# Tuning a minibinder against NemR

The target is the HTH-type transcriptional repressor NemR, from Pseudomonadota.

Target sequence: MMIIMSSLPTRKELSHARIVEVASKAIRRAGYRGIGVADIMKEAGLTHGGFYAHFESRDALVVEALARAGQENIESLTEVIERRLAKGGTRYQALVETYLHQAHMERIEDGCVVAALSSEMTRQDEVVRVEARRRVDAMIALVQAALPEYADENEASVITATMVGALQLARTLGGKEGRTVLTQTRQALLERYQHTTQH

Starting binder sequence: SVEEAVTKEINKVNHDRGLPPDYEIHLYYMGSYIRELVRKYKKKLKPDEILDEKKQKEIVKKVIEEVLDQIEKIVAAQ

Modelled complex:
Amino acid sequence: MMIIMSSLPTRKELSHARIVEVASKAIRRAGYRGIGVADIMKEAGLTHGGFYAHFESRDALVVEALARAGQENIESLTEVIERRLAKGGTRYQALVETYLHQAHMERIEDGCVVAALSSEMTRQDEVVRVEARRRVDAMIALVQAALPEYADENEASVITATMVGALQLARTLGGKEGRTVLTQTRQALLERYQHTTQH
Amino acid sequence: SVEEAVTKEINKVNHDRGLPPDYEIHLYYMGSYIRELVRKYKKKLKPDEILDEKKQKEIVKKVIEEVLDQIEKIVAAQ
Repeated sequence: MMIIMSSLPTRKELSHARIVEVASKAIRRAGYRGIGVADIMKEAGLTHGGFYAHFESRDALVVEALARAGQENIESLTEVIERRLAKGGTRYQALVETYLHQAHMERIEDGCVVAALSSEMTRQDEVVRVEARRRVDAMIALVQAALPEYADENEASVITATMVGALQLARTLGGKEGRTVLTQTRQALLERYQHTTQH
Repeated sequence: SVEEAVTKEINKVNHDRGLPPDYEIHLYYMGSYIRELVRKYKKKLKPDEILDEKKQKEIVKKVIEEVLDQIEKIVAAQ
């Protein structure tokens, strides 16, 4: 499947992907204002002058970094959900348990781009805000796909907001207090919908 | 990628090292940690060893051991 067009990326394509990957981690780790073009290029192993061969602006890089992070979030979360489904339980249970997990609280740069950045993105230019909206929509769609067919049409956004909010609060509190917020929220969400799902 | 190979190998071997039932969730959030470990071990390679399959397998094996150790430390701290 992946070899119909081209089996090998060009050197420029590899460099571009590396810059975006570095930026996708950095923006989650340090926020929008913590991204510096010079620092990103250095970490990618490239010269600062090469930046404009790849991107029209810093915000163009930010847009691709948000998209890459969001795509990574959906792909990886879906993969973990599938593995846990193979062991039993529901897709909803797998999603909630994976998202509201202690490891997610502790691993910001590997986690949900929405939880890490959504409040910052509302203060940025429109091209960034449009991409941030797409990341929110994708997360809600993932949650929607995990809900039972009888769930109200608005439940996906409510559950998404609850999970994102709980994660943000847990990260702020830290330690045992943060873990308690995750545990209590996870239990409440599972209890709300788990007992209404037969078998 | 080496990161993907590490994750697949851990999931595939179903190792009996006392992994918690939720080890897959830990792995999901360890992508950056795994990538940094791989980069550290690759920096120790000579230029002509970078594409050597035996050296790459050695790196994967070392990274797997460190990842499993880290998961065990996280669980023990709970």

All structures and binding effects described here come from computation, not from experiment.

## 1. His15Asp + Ile74Asp

In the starting binder, neither His15 in helix 1 nor Ile74 in helix 3 keeps a steady hold on the target. With aspartate at both positions, the mutant is predicted to bind more tightly.

Asp74 forms a salt bridge with the target's Arg107, while Asp15 finds no regular partner. The new charge pair is a plausible cause, though the effects of the two edits cannot be separated. This mutant becomes the template, the best design so far, on which further edits are made.

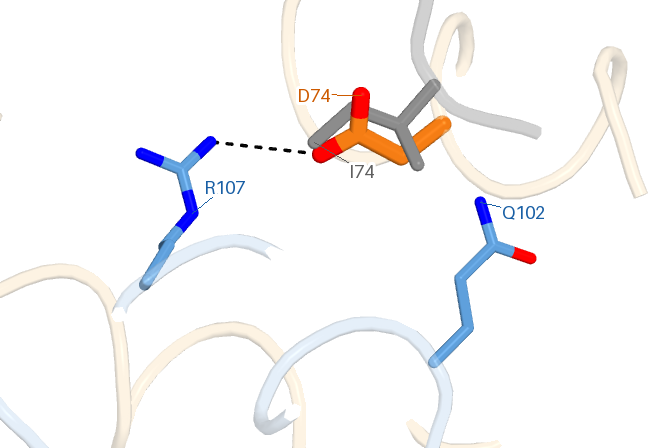
Ile74Asp beside target Gln102 and Arg107, with the old side chain in gray, the new one in orange and target residues in blue. Throughout, dashed lines are the polar contacts of just the one model drawn; the text counts only contacts that most of the models share.

## 2. Tyr33Glu

Binder Tyr33, in helix 2, only grazes target Arg107 and Asp110. Replacing it with glutamate leaves predicted binding about the same.

Glu33 makes a salt bridge with Arg107. That arginine already pairs with binder Asp74, so a second acidic partner may have little to add. The template keeps Tyr33.

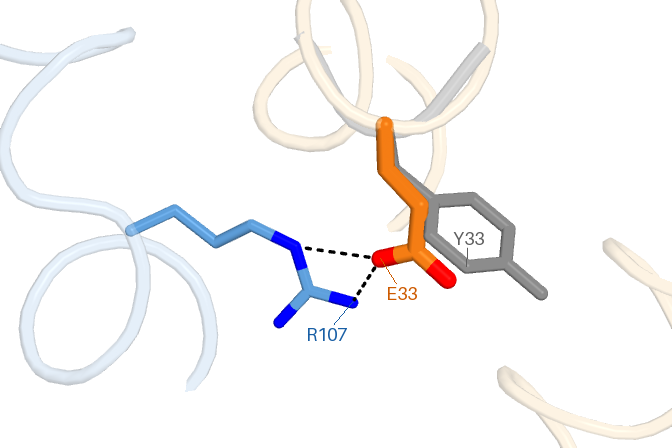
Tyr33Glu with target Arg107.

## 3. Asp22Ser + Ser32Pro

Asp22, in a binder loop, forms a salt bridge with target Arg84. Ser32, in helix 2, rests against target Glu109 and hydrogen-bonds to it and to Asp110, also reaching the latter through its backbone. The mutant is expected to be a much weaker binder and is set aside.

Ser22 hydrogen-bonds to target His101, and Pro32 lies against target Lys25 and Asp110 without the serine's hydrogen bonds. Binder Glu24 and Ile25 also lose Arg84, although binder Glu24 and Asp15 gain salt bridges to target Arg83 and Lys87, respectively. Proline has no hydroxyl or backbone NH and can strain a helix, but the loosening around Arg84 may matter too.

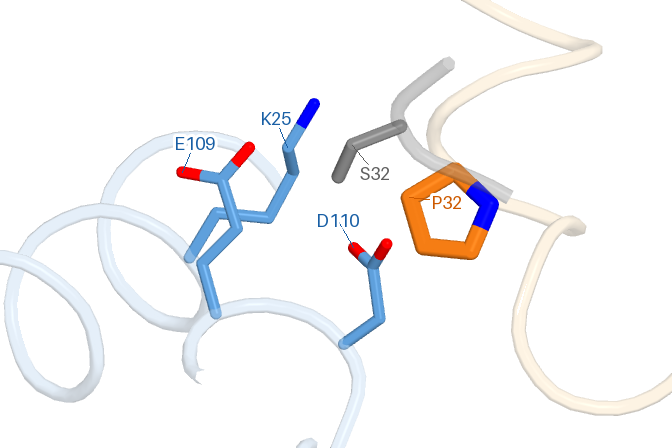
Ser32Pro among target Lys25, Glu109 and Asp110.

## 4. Tyr29His + Ser32Asn

Binder Tyr29, in helix 2, nestles against target Ala103, His104, Arg107 and Gly111, hydrogen-bonding to His104 and the backbone of Thr98. Binder Ser32 bonds to target Glu109 and Asp110. Together, these edits are predicted to impair binding severely.

The mutant cannot be placed reliably on the target, so its contacts are unknown. Histidine is shorter than tyrosine and asparagine bulkier than serine, so either could upset the local hydrogen bonds. Neither edit is kept.

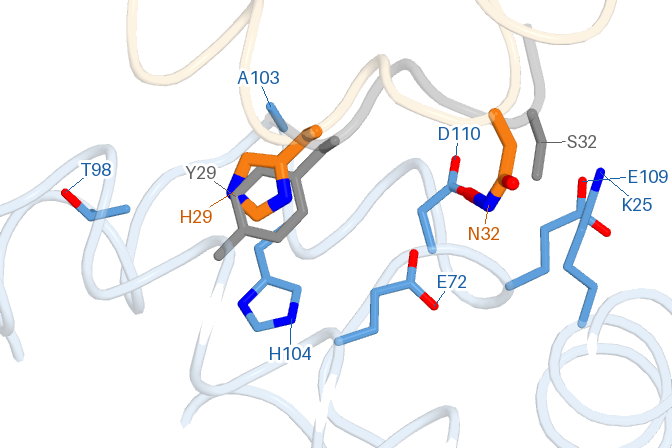
Tyr29His + Ser32Asn with target residues including Thr98, His104, Glu109 and Asp110.

## 5. Ile64Lys

Ile64 sits in the binder's helix 3 and makes no lasting contact with NemR. The predicted effect of lysine here is positive.

Lys64 has no steady target partner either, so the contacts do not explain the gain. The edit joins His15Asp and Ile74Asp in the template.

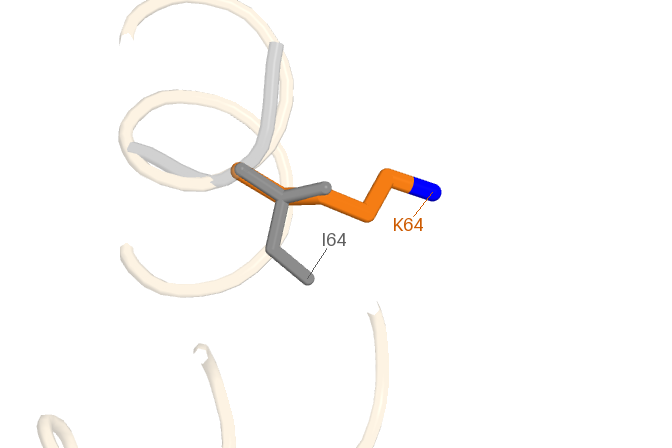
Ile64Lys, with no target residue near enough to be drawn.

## 6. Ile25His + Tyr29Phe

In helix 2, binder Ile25 lies against target Arg84, Thr98 and His101, while Tyr29 combines ring packing with hydrogen bonds to target Thr98 and His104. By the score, this mutant is far inferior to the template.

Phe29 retains much the same packing but loses the hydrogen bonds. His25 touches target Glu97, Thr98 and His101, leaving Arg84. The missing tyrosine hydroxyl is one likely cost, and a polar ring in place of hydrophobic isoleucine is another. Both edits are dropped.

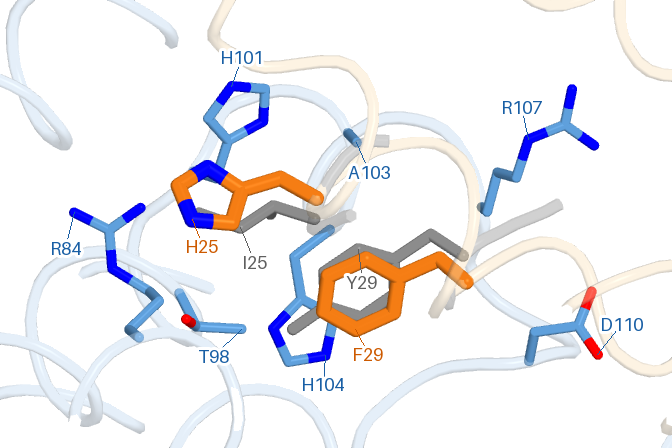
Ile25His + Tyr29Phe with target residues including Arg84, Thr98, His101 and His104.

## 7. Tyr29Ser

This edit changes only binder Tyr29, whose side chain meets target Thr98, Ala103, His104, Arg107 and Gly111. The mutant is predicted to bind much more weakly.

No dependable binding orientation emerges. Serine has a hydroxyl, but it is probably too short to reach the tyrosine's partners or fill the space left by the ring. Tyr29 stays.

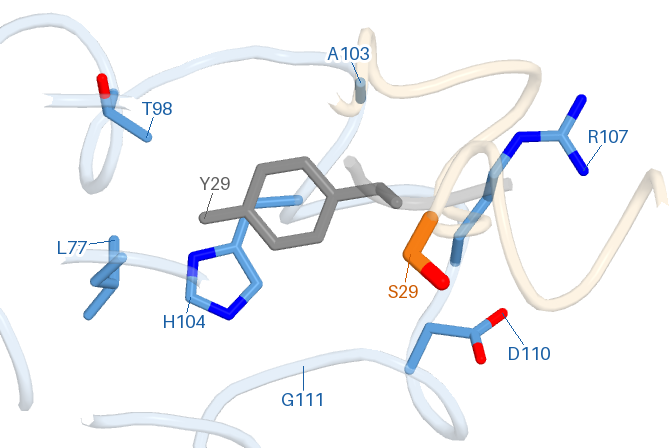
Tyr29Ser laid onto the template's pose, with target residues including Thr98, Ala103, His104 and Arg107.

## 8. Arg39Ala

Arg39, farther along the binder's helix 2, has no consistent target partner in this template. Trimming it to alanine has an essentially neutral predicted effect.

Ala39 likewise stays clear of the target. Binder Pro21 loses a backbone hydrogen bond to target Lys87, and binder Glu24 its salt bridge to target Arg84, which suggests that these links contribute little. The template is unchanged.

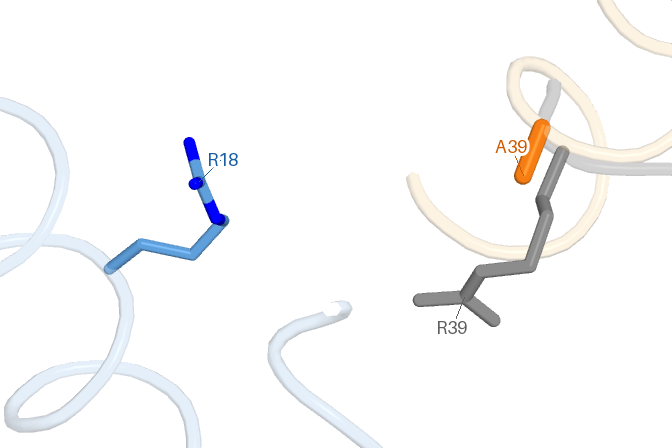
Arg39Ala near target Arg18.

## 9. Arg35His

Binder Arg35, in helix 2, forms a salt bridge with target Glu21. The histidine mutant is about level with the template by the score.

His35 loses the bridge and gains no steady replacement. Charge pairs must compete with hydration, so this one may be worth little overall. The edit is not carried forward.

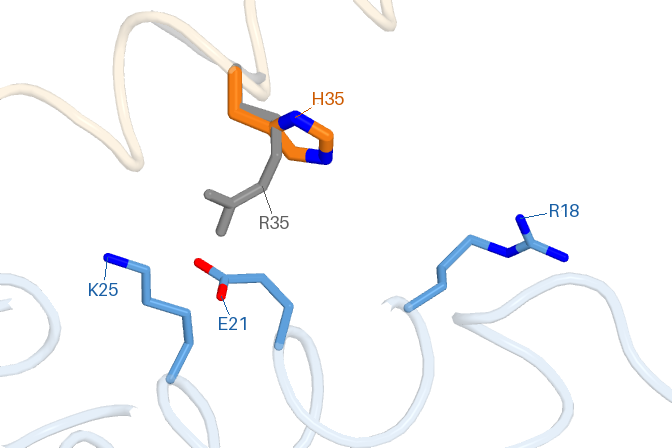
Arg35His with target Arg18, Glu21 and Lys25.

## 10. Tyr28Ala

Binder Tyr28, in helix 2, presses against target Ser76, Leu77, Val80 and Thr98. Cutting it back to alanine is predicted to improve binding.

Ala28 makes a backbone hydrogen bond with Ser76, and other contacts shift. Binder Asp15 gains a salt bridge with target Arg83, while binder Glu24 and His26 settle against target Val80 and Ala103, respectively. In exchange, binder Ser32 lets go of target Glu109, and binder Pro21 of target Lys87. The large ring may have kept the helix from seating well, despite its own contacts. Tyr28Ala enters the template.

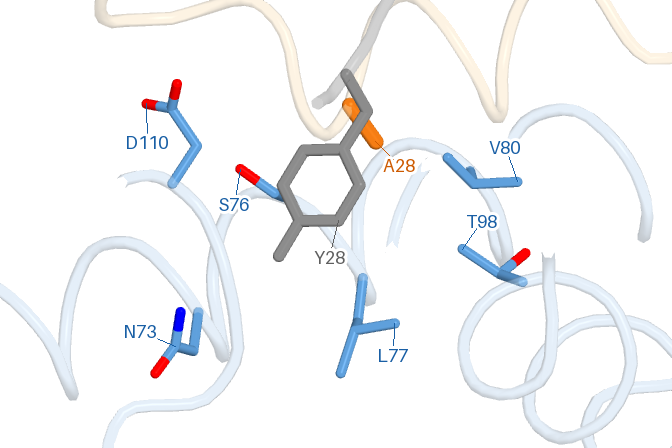
Tyr28Ala with target residues including Ser76, Leu77, Val80 and Thr98.

## 11. Met30Glu

Met30, in the binder's helix 2, leans on target Arg107. Glutamate at this position has a strongly negative predicted effect.

Glu30 does form a salt bridge with Arg107, but binder Ala28 loses its bond to target Ser76, and Tyr29 its packing against target Thr98. A charge here may be costly to strip of water, especially near the target's acidic Asp110, whereas methionine offers uncharged packing. The template retains Met30.

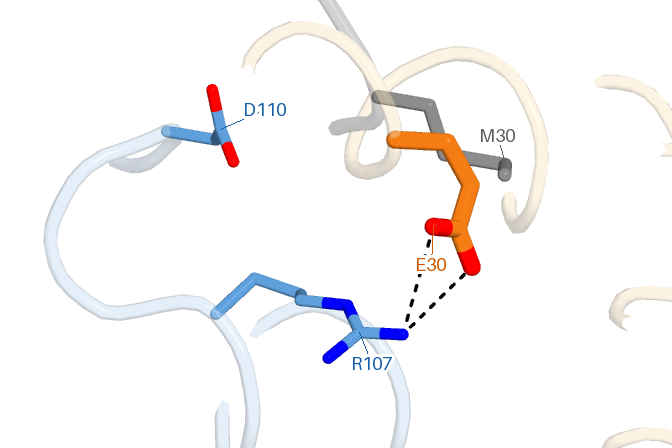
Met30Glu beside target Arg107 and Asp110.

## 12. Arg35Ser + Glu36Lys

In the current template, binder Arg35 forms salt bridges with target Glu21, Glu72 and Asp110, and its helix 2 neighbor Glu36 pairs with target Arg18 and Lys25. Each also lies near a like charge on the target, Arg68 and Glu21, respectively. The double mutant is expected to bind about as well as the template.

Neither new residue holds a steady target contact. The lost attractions may be balanced by relief from repulsion and by gains elsewhere, such as binder Asp22 pairing with target Arg84. The edits are not adopted.

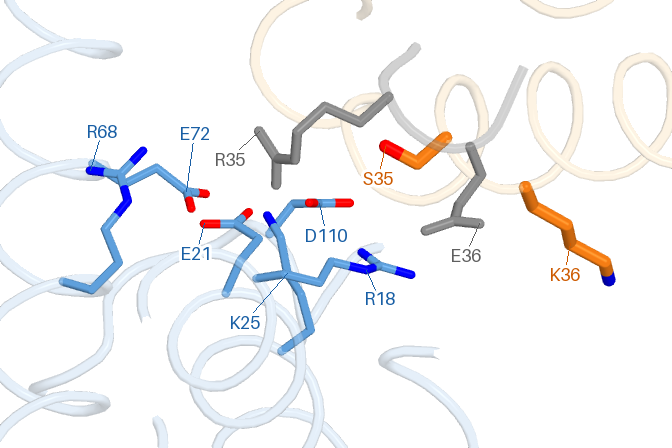
Arg35Ser + Glu36Lys with target Arg18, Glu21, Lys25, Arg68, Glu72 and Asp110.

## 13. Tyr29His

Binder Tyr29 now fits against target Thr98, Ala103, His104, Arg107, Asp110 and Gly111, and still hydrogen-bonds to Thr98 and His104. With histidine as the only change, the mutant is predicted to bind more weakly.

His29 touches just Ala103 and His104, without the hydrogen bonds. As with serine, a shorter side chain apparently cannot span the site. The loss is milder than in mutant 4, but that mutant also carries Ser32Asn and has a different template. Tyrosine is retained.

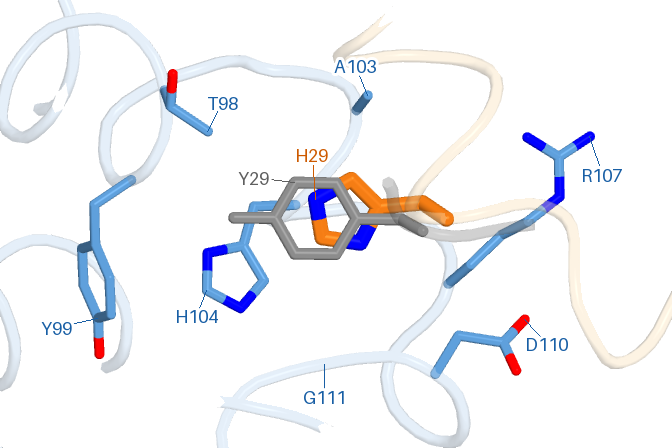
Tyr29His with target residues including Thr98, Ala103, His104 and Gly111.

## 14. Met30Phe

Here binder Met30, which rests on target Arg107, gives way to an aromatic ring. Predicted binding hardly changes.

Phe30 lies against the same arginine. Binder Gly31 gains a backbone hydrogen bond to target Asp110, while binder Glu24 loses its packing with target Val80 and its salt bridge to Arg84. Set beside Met30Glu, the result suggests that nonpolar character matters more here than exact shape. Met30 remains in the template.

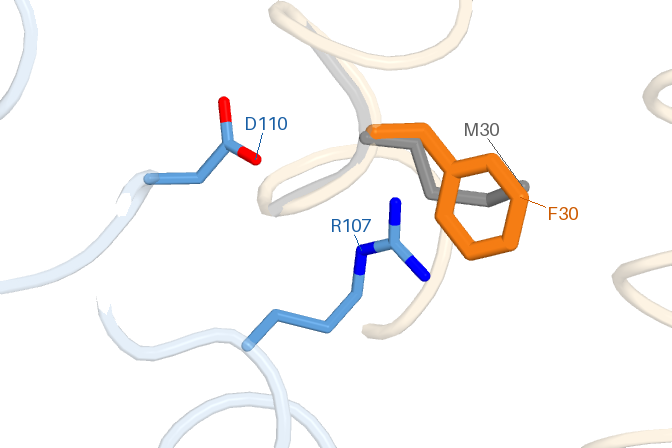
Met30Phe next to target Arg107 and Asp110.

## 15. Asp15Lys

Binder Asp15, in helix 1, forms a salt bridge with target Arg83 in this template. Reversing its charge gives a mutant that is inferior by the score.

Lys15 has no lasting target contact, and the bond between binder Ala28 and target Ser76 also disappears. The likely reason is that lysine cannot replace an acid as the arginine's partner. Asp15 is kept.

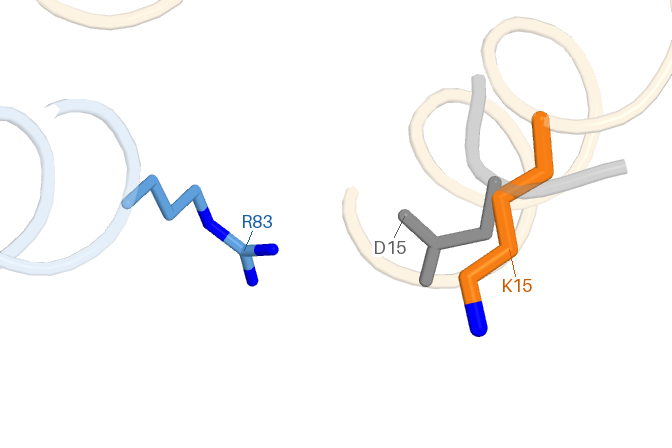
Asp15Lys with target Arg83.

## 16. Met30Gln + Tyr33His

On the binder's helix 2, Met30 sits against target Arg107, and Tyr33 brushes target Arg107 and Asp110. This mutant is expected to be a weaker binder.

Gln30 only skims Asp110, and His33 has slight contact with Arg107. Binder Tyr29 also loses its packing against target Thr98 and Asp110. The result fits a preference for a nonpolar residue at position 30, although Tyr33His may share the responsibility. The template stands.

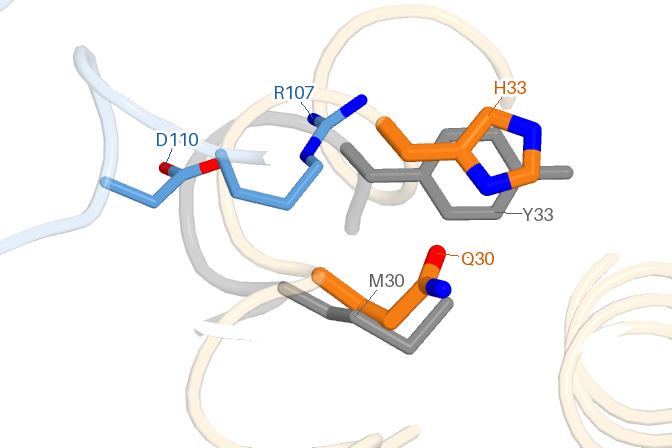
Met30Gln + Tyr33His near target Arg107 and Asp110.

## 17. Asp15Trp

Binder Asp15, the salt-bridge partner of target Arg83, is exchanged for a large, neutral side chain. The edit is predicted to impair binding and is not kept.

Trp15 finds no steady resting place on the target. Lysine and tryptophan differ greatly, yet both remove the bridge, which points to the lost negative charge as a common cause. Both mutants also lose the contacts from binder Ala28 to target Ser76 and the packing of Tyr29 against target Thr98.

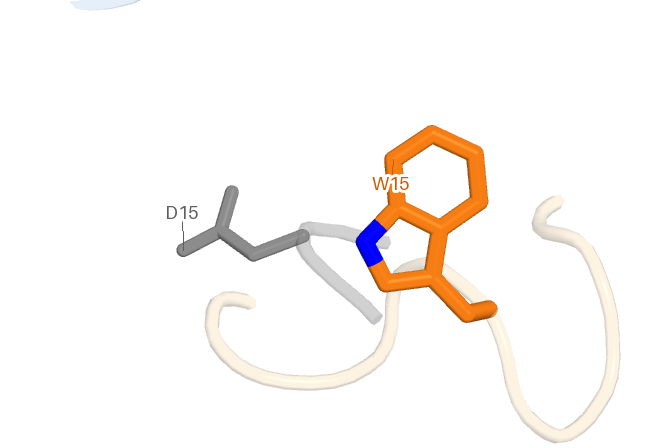
Asp15Trp, with the template binder laid onto the mutant's pose and no target residue close enough to be drawn.

## The best design and what NemR favors

The best design is mutant 10, which carries His15Asp + Tyr28Ala + Ile64Lys + Ile74Asp. It is predicted to bind much more tightly than the starting binder, and its interface is modelled with confidence.

Final binder sequence: SVEEAVTKEINKVNDDRGLPPDYEIHLAYMGSYIRELVRKYKKKLKPDEILDEKKQKEIVKKVKEEVLDQIEKDVAAQ

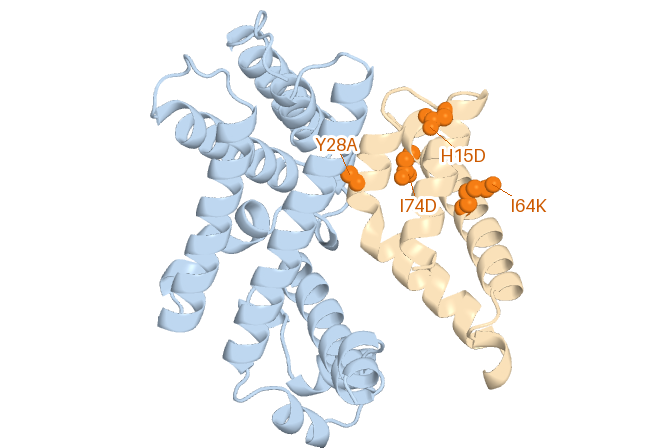
The whole final complex, with the target in pale blue, the binder in pale orange and side chains that differ from the start as orange spheres.

The predictions favor an interface carried by the binder's helix 2 and centered on tyrosine at position 29. Its ring fits among target Ala103, His104, Arg107 and Gly111, and it hydrogen-bonds to His104 and the Thr98 backbone. Beside it, small alanine is preferred to tyrosine at binder position 28, and nonpolar methionine or phenylalanine suits position 30. Binder Asp22, Ile25 and Ser32 also look worth preserving, though they are changed only in double mutants.

Around this core, the predictions favor acids facing target arginines: binder Asp15 with Arg83 and, less certainly, binder Asp74 with Arg107. Lysine is favored at binder position 64 for reasons the contacts leave open. Binder positions 33, 35, 36 and 39 tolerate some change, even when salt bridges come or go.

The edits to avoid, according to the predictions, are those that shorten Tyr29, place an acid at position 30 or remove the acid at position 15. Proline at 32, glutamine at 30 and loss of the Tyr29 hydroxyl are also suspect, though each is seen only alongside another edit.